A surface that mixes positive charges with aromatic rings poses a double problem: a binder has to cover the greasy parts while offering polar partners to the charged groups that it takes out of water. This site on an OsmC family peroxiredoxin from a Candidatus Bathyarchaeota archaeon is such a surface.

Target sequence: MGEGVICVMSMEIVHLDGWRFKAECRSHHVFSDQPIEEDGGDTAMTPVELFIASIGFCIGVYTKLFCDRHKVPSEGLEIHLEWEMAESPSRVGKIKVEIKFAGEVDSKSANSILRFARHCTIHNTLTNPPKIDVMLSPLTKKSPGEKVT

Starting design, a 94-residue minibinder: GALLKELKKLVEFLRKNADEVSEKERFDKFLEKFFVADDIFEEIAEEAASGSGDSKEEYEEAKEYMDEIDKLFDKAQGKYMLKNPFFFFFFAAQ

Both the structures and the changes in binding are computed predictions, not laboratory measurements.

At the start, the binder's second helix lies against target R69, K108, R115 and F116. Its third helix reaches target Y62 and H119, and the following loop meets target M9 and R26. Each candidate adds mutations to the working design, the best so far, and is compared with it.

The first candidate carries F34Y, D70E and F91L, and predicted binding is improved. Binder Y34 rests on target F116 as phenylalanine did. The longer E70 keeps the contact with target R115 and the hydrogen bond to target H119, while position 91 has no stable partner before or after. A salt bridge appears between binder E46 and target K108 and may contribute, though no single mutation can be credited. All three enter the working design.

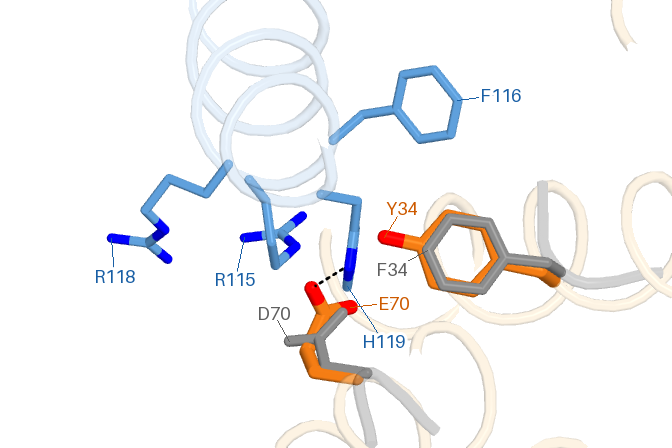
D70E and F34Y beside target R115, F116, R118 and H119, with old side chains gray, new ones orange and target residues blue. Each close-up shows one of several predicted models, with close polar atoms joined by dashes; some don't hold up in repeat predictions, and the text doesn't count them.

With E43A, P85E and F86L, predicted binding is reduced. Binder P85 had rested against target M9, and binder F86 against target M9 and R26; neither replacement holds those contacts here, although binder F87 now meets the methionine. E43A gives up only a glancing touch on target K108. A rearranged loop, perhaps from losing the rigid proline, is a plausible cause. The working design stands.

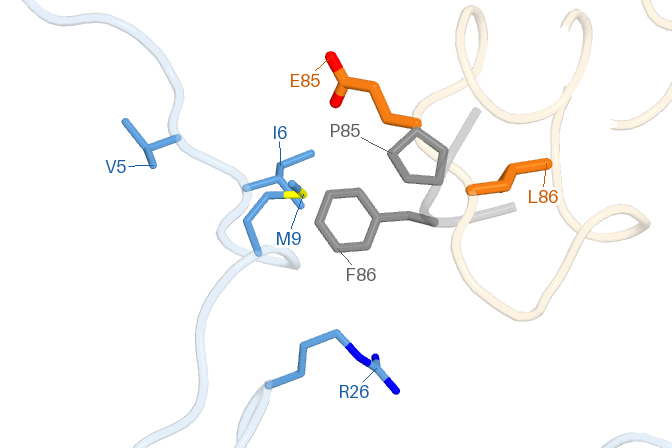
P85E and F86L with target V5, I6, M9 and R26.

The combination of F35M, E42Q and L82I is computed to be unfavorable. Binder M35 keeps the ring's neighbors, target F66, R69, H70 and F116, and position 82 still only grazes target C7. Neutral Q42 stays against target K108 but loses the hydrogen bond to target N111 and the salt bridge to target R115. That loss may matter even though binder E70 now pairs with the arginine. The mutations are dropped.

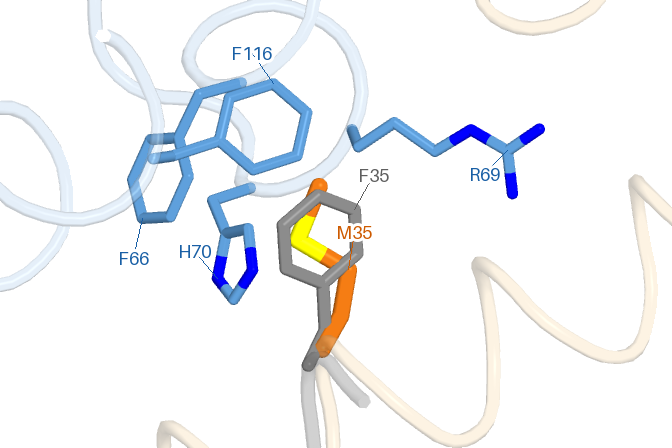
F35M among target F66, R69, H70 and F116.

Next come E42S, F73L and Q77L, which reduce predicted binding. Binder S42 hydrogen-bonds to target S112 and R115 but cannot replace the salt bridge. Binder L73 still meets target F116 and H119, whereas L77 forfeits glutamine's hydrogen bonds to target Y62 and the backbone of H119. Binder Y34 also slips off target F116. The cost could be spread over both helices, and nothing is kept.

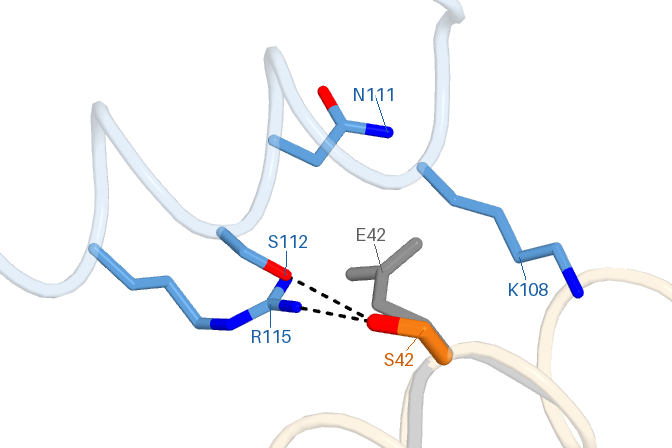
E42S with target K108, N111, S112 and R115.

For F35Y, F41Y and M66A, predicted binding is reduced. Both tyrosines retain the contacts of the rings they replace. Alanine, however, no longer reaches target R115 as binder M66 did, and binder D38 loses its close fit against target S112. Less cover for the arginine may be part of the explanation, although binder E42 now lies against it; the extra hydroxyl at 35 could also fit poorly. The candidate is set aside.

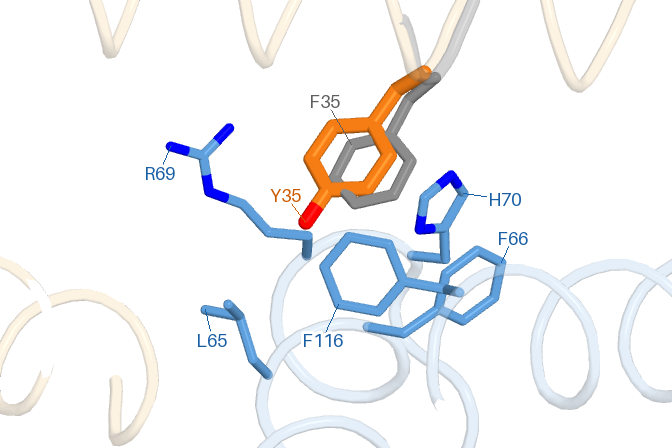
F35Y among target L65, F66, R69, H70 and F116.

Combining E32N, F41Y and L82A is computed to be favorable. Binder E32 had no stable partner, but N32 hydrogen-bonds to target R69. Binder Y41 stays on target R115, position 82 trades a light touch on target C7 for one on V5, and binder E46 settles against target K108. The new hydrogen bond is a reasonable explanation, since an amide oxygen suits arginine's donors, but it is not tested alone. This becomes the working design.

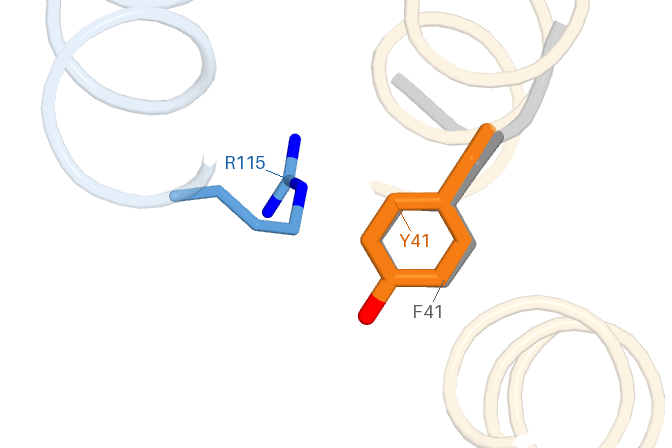
F41Y beside target R115.

After E46D, E70Q and F86Y, predicted binding is essentially unchanged. Each replacement does its predecessor's job: D46 pairs with target K108, Q70 lies on target R115 and hydrogen-bonds to target H119, and Y86 covers target M9 and R26. Binder F88 gains a contact with target V61. This suggests that position 70 can serve without a charge. The working design stays as it is.

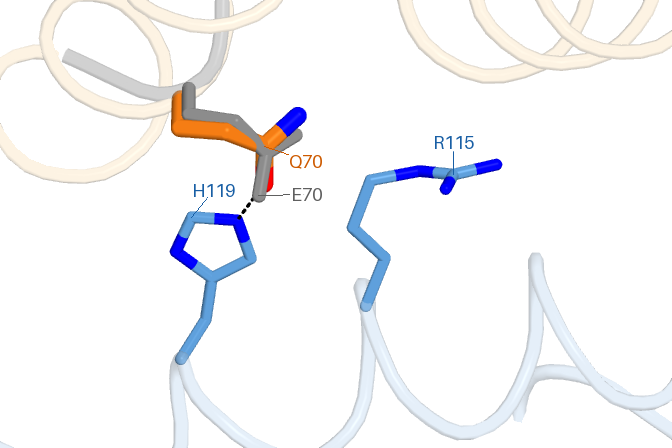
E70Q with target R115 and H119.

A candidate with F35A, D38S and E42L is computed to be strongly unfavorable. It cannot be placed reliably on the target, so only the old contacts can be read. Binder F35 had sat among target F66, R69, H70 and F116, and both acids had formed salt bridges with target R115. Removing the ring and the charges together probably leaves the second helix little to hold on with. None is retained.

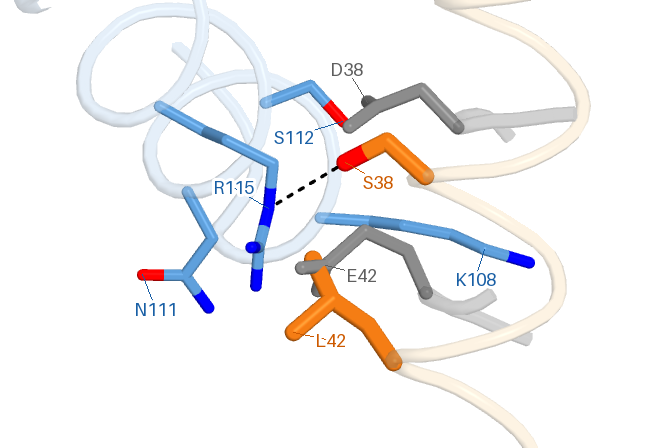
E42L and D38S with target K108, N111, S112 and R115.

D28N, L31K and N32H together greatly reduce predicted binding. Target R69 loses its salt bridge from binder D28 and its hydrogen bond from binder N32. Where binder L31 lay against target F116, lysine merely brushes target L65. Removing an acid and adding a base near an arginine is likely a poor electrostatic match, and the candidate is discarded.

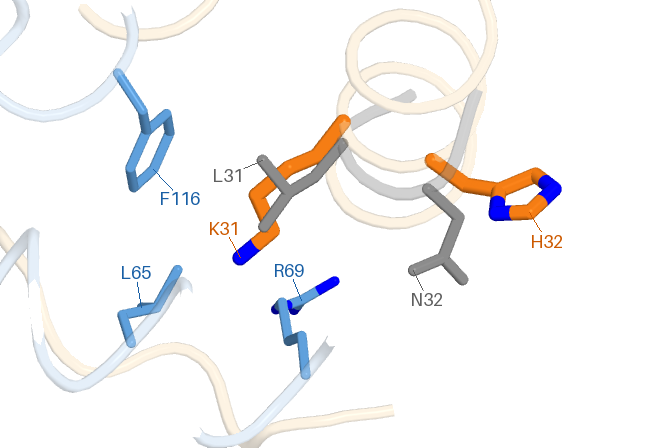
L31K and N32H with target L65, R69 and F116.

With F35W, E43V and Q77F, predicted binding is sharply reduced. Binder W35 keeps the same neighbors, and position 43 remains marginal. Binder F77 touches target Y62 but cannot make glutamine's hydrogen bonds. Elsewhere, binder Y34 and E46 lose their close fit to target F116 and K108 respectively, so the larger rings may be displacing the second helix as well. The working design is kept.

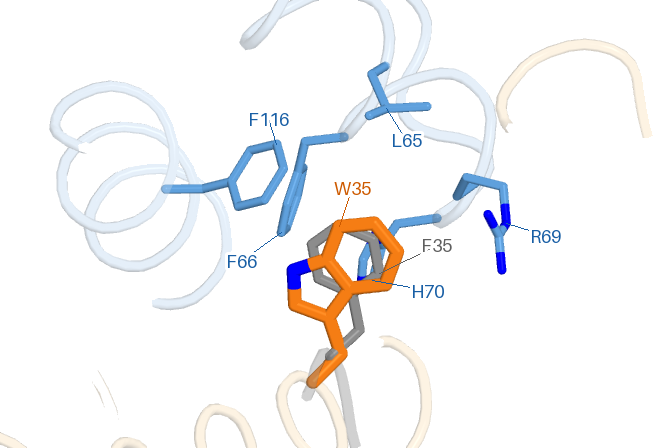
F35W among target L65, F66, R69, H70 and F116.

Introducing S22E, K24P and F86L improves predicted binding. Binder positions 22 and 24 have no lasting contact with the target in either form, and L86 covers target M9 and R26 as phenylalanine did, so the contacts do not explain the gain. Proline near the start of the second helix might steady it. Leucine's fit here, with binder P85 intact, suggests that its earlier loss of contact depended on the accompanying mutations. All three are carried forward.

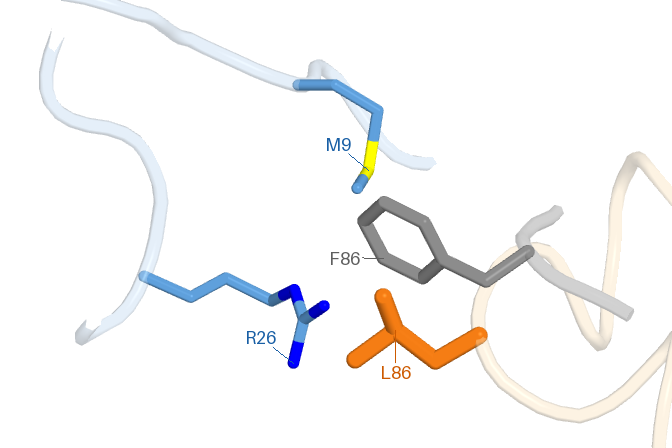
F86L beside target M9 and R26.

The set F73W, F88L and A92L leaves predicted binding about unchanged. Binder W73 lies on target F116 and H119 like the smaller ring, and binder D74 gains close contact with that histidine. Binder L88 loses contact with target Y62, and L92 loses alanine's faint touch on target L65 and R69. Position 73 appears to have room for a larger aromatic, though gains and losses could be cancelling. The set is not adopted.

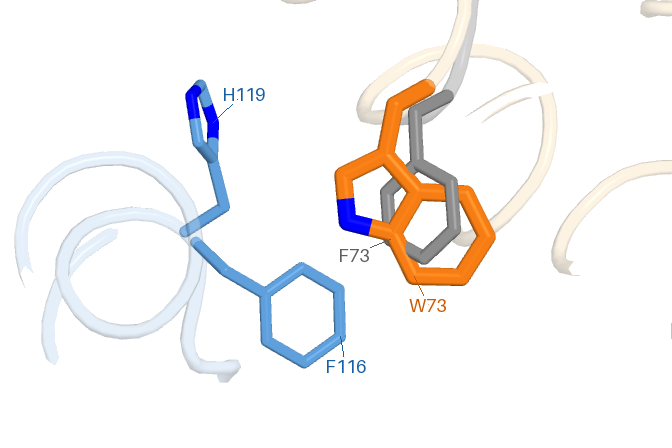
F73W with target F116 and H119.

E42D, D74E and F88E are computed to be highly unfavorable. Binder D42 keeps the salt bridge to target R115 but hydrogen-bonds to target S112 instead of N111. Binder E74 loses the hydrogen bonds to target H119 and N124, and E88 leaves target Y62 to bond with target T121. Despite some new contacts elsewhere, binder E46 loses its salt bridge, and binder M66 and E70 come away from target R115. Side-chain length seems to matter even when charge is conserved, though the new acid at 88 may share the blame. The candidate is dropped.

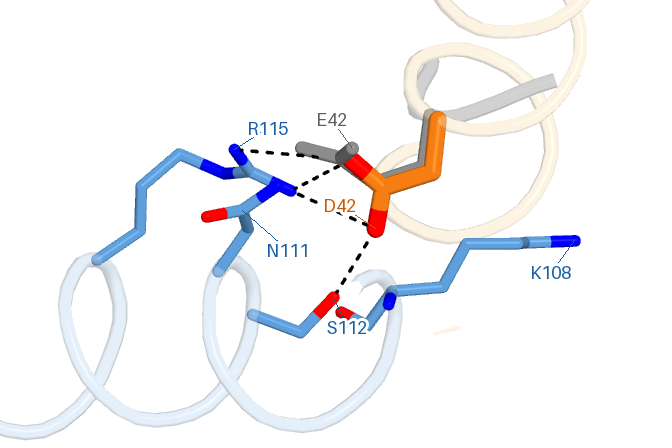
E42D with target K108, N111, S112 and R115.

When D74S, Q77L and F88I are made, predicted binding is reduced. Binder I88 still rests on target Y62, but S74 and L77 only skim the surface. The hydrogen bonds their predecessors made to target Y62, H119 and N124 are gone, and binder E70 fits less closely against the histidine. Loss of this polar network is the likeliest cause, and the working design stands.

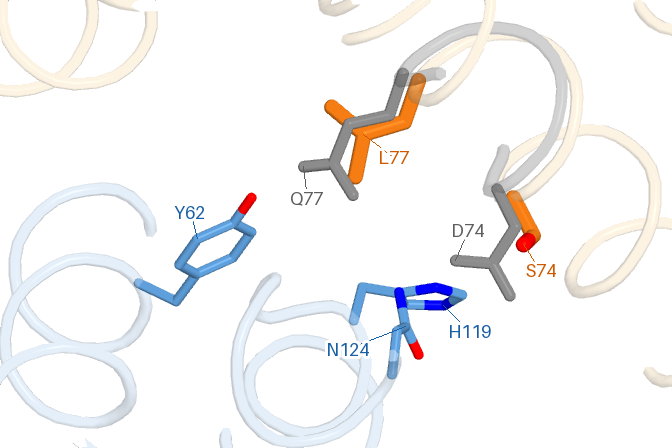
Q77L and D74S with target Y62, H119 and N124.

For Y34D, E42Y and A92I, predicted binding is greatly reduced. No dependable bound structure emerges, so the new contacts are unknown. An acid replaces the ring that lay on target F116, a bulky neutral ring replaces the acid paired with target R115, and a larger side chain appears near target L65 and R69. The first two look like chemical mismatches, although their effects cannot be separated. None is carried forward.

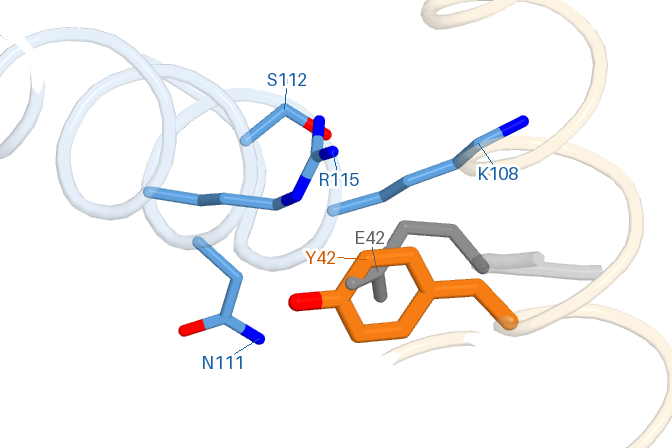
E42Y with target K108, N111, S112 and R115.

With D39T, K83E and L86F, predicted binding is roughly unchanged. Binder T39 gives up a faint contact with target H70, and E83 leaves target V5 to graze target G4. Phenylalanine at 86 covers target M9 and R26 just as leucine does. These positions appear tolerant, and the working design is left alone.

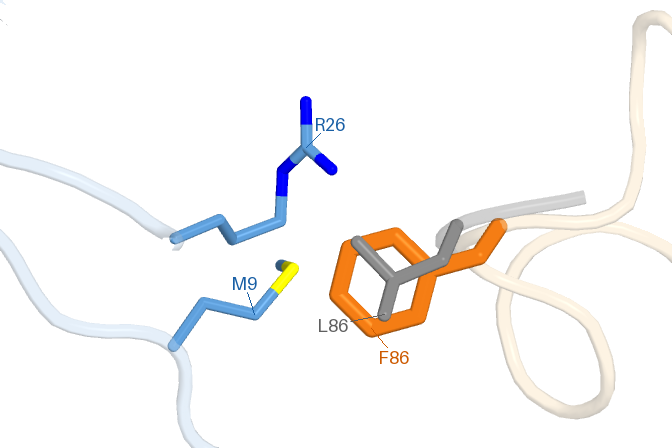
L86F beside target M9 and R26.

The candidate bearing N32W, E70Y and Q77W is computed to be very unfavorable. Binder W32 loses the hydrogen bond to target R69, and Y70 loses the one to target H119 while still touching it and target R115. Binder W77 preserves the bond to target Y62 but not that to the histidine's backbone. Binder Y34 picks up a bond to target H119, while binder M66 leaves target R115. Large rings seem to be poor substitutes for these slimmer polar groups, and they are not kept.

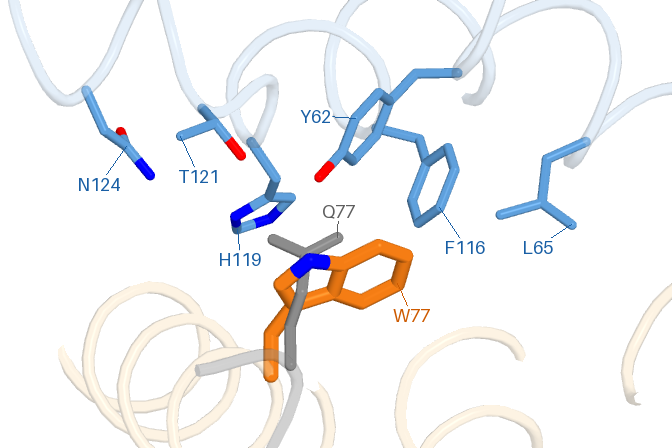
Q77W among target Y62, L65, F116, H119, T121 and N124.

The best design overall carries S22E, K24P, E32N, F34Y, F41Y, D70E, L82A, F86L and F91L, and its predicted binding is greatly improved over the start.

Final sequence: GALLKELKKLVEFLRKNADEVEEPERFDKFLNKYFVADDIYEEIAEEAASGSGDSKEEYEEAKEYMDEIEKLFDKAQGKYMAKNPLFFFFLAAQ

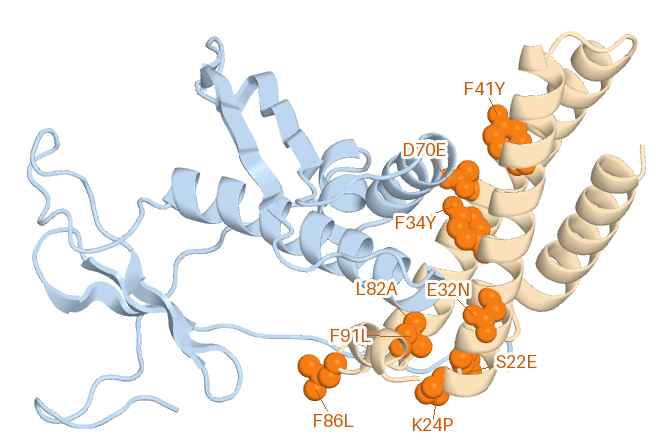
The final complex, with the target pale blue, the binder pale orange and the side chains that differ from the start as orange spheres.

Because the mutations come in groups, the lessons for single positions are inferences. The predictions favor a binder that answers the target's basic residues with acids and hydrogen-bond acceptors: D38 and E42 for target R115, E46 for target K108, and D28 and N32 for target R69. Between them they favor a hydrophobic patch of binder L31, Y34, F35 and F73 around target F116, with binder Y41 and M66 alongside target R115. On the third helix, they prefer glutamate or glutamine at 70, aspartate at 74 and glutamine at 77, which together hydrogen-bond to target Y62, H119 and N124. In the loop, they favor keeping binder P85, with leucine or an aromatic at 86 over target M9 and R26.

Every candidate that replaces binder F35, E42, D74 or Q77 has reduced predicted binding, so these are best left in place. The predictions also argue against removing acids that face the arginines, putting charges on the hydrophobic patch, and exchanging well-placed polar side chains for greasy or bulky ones.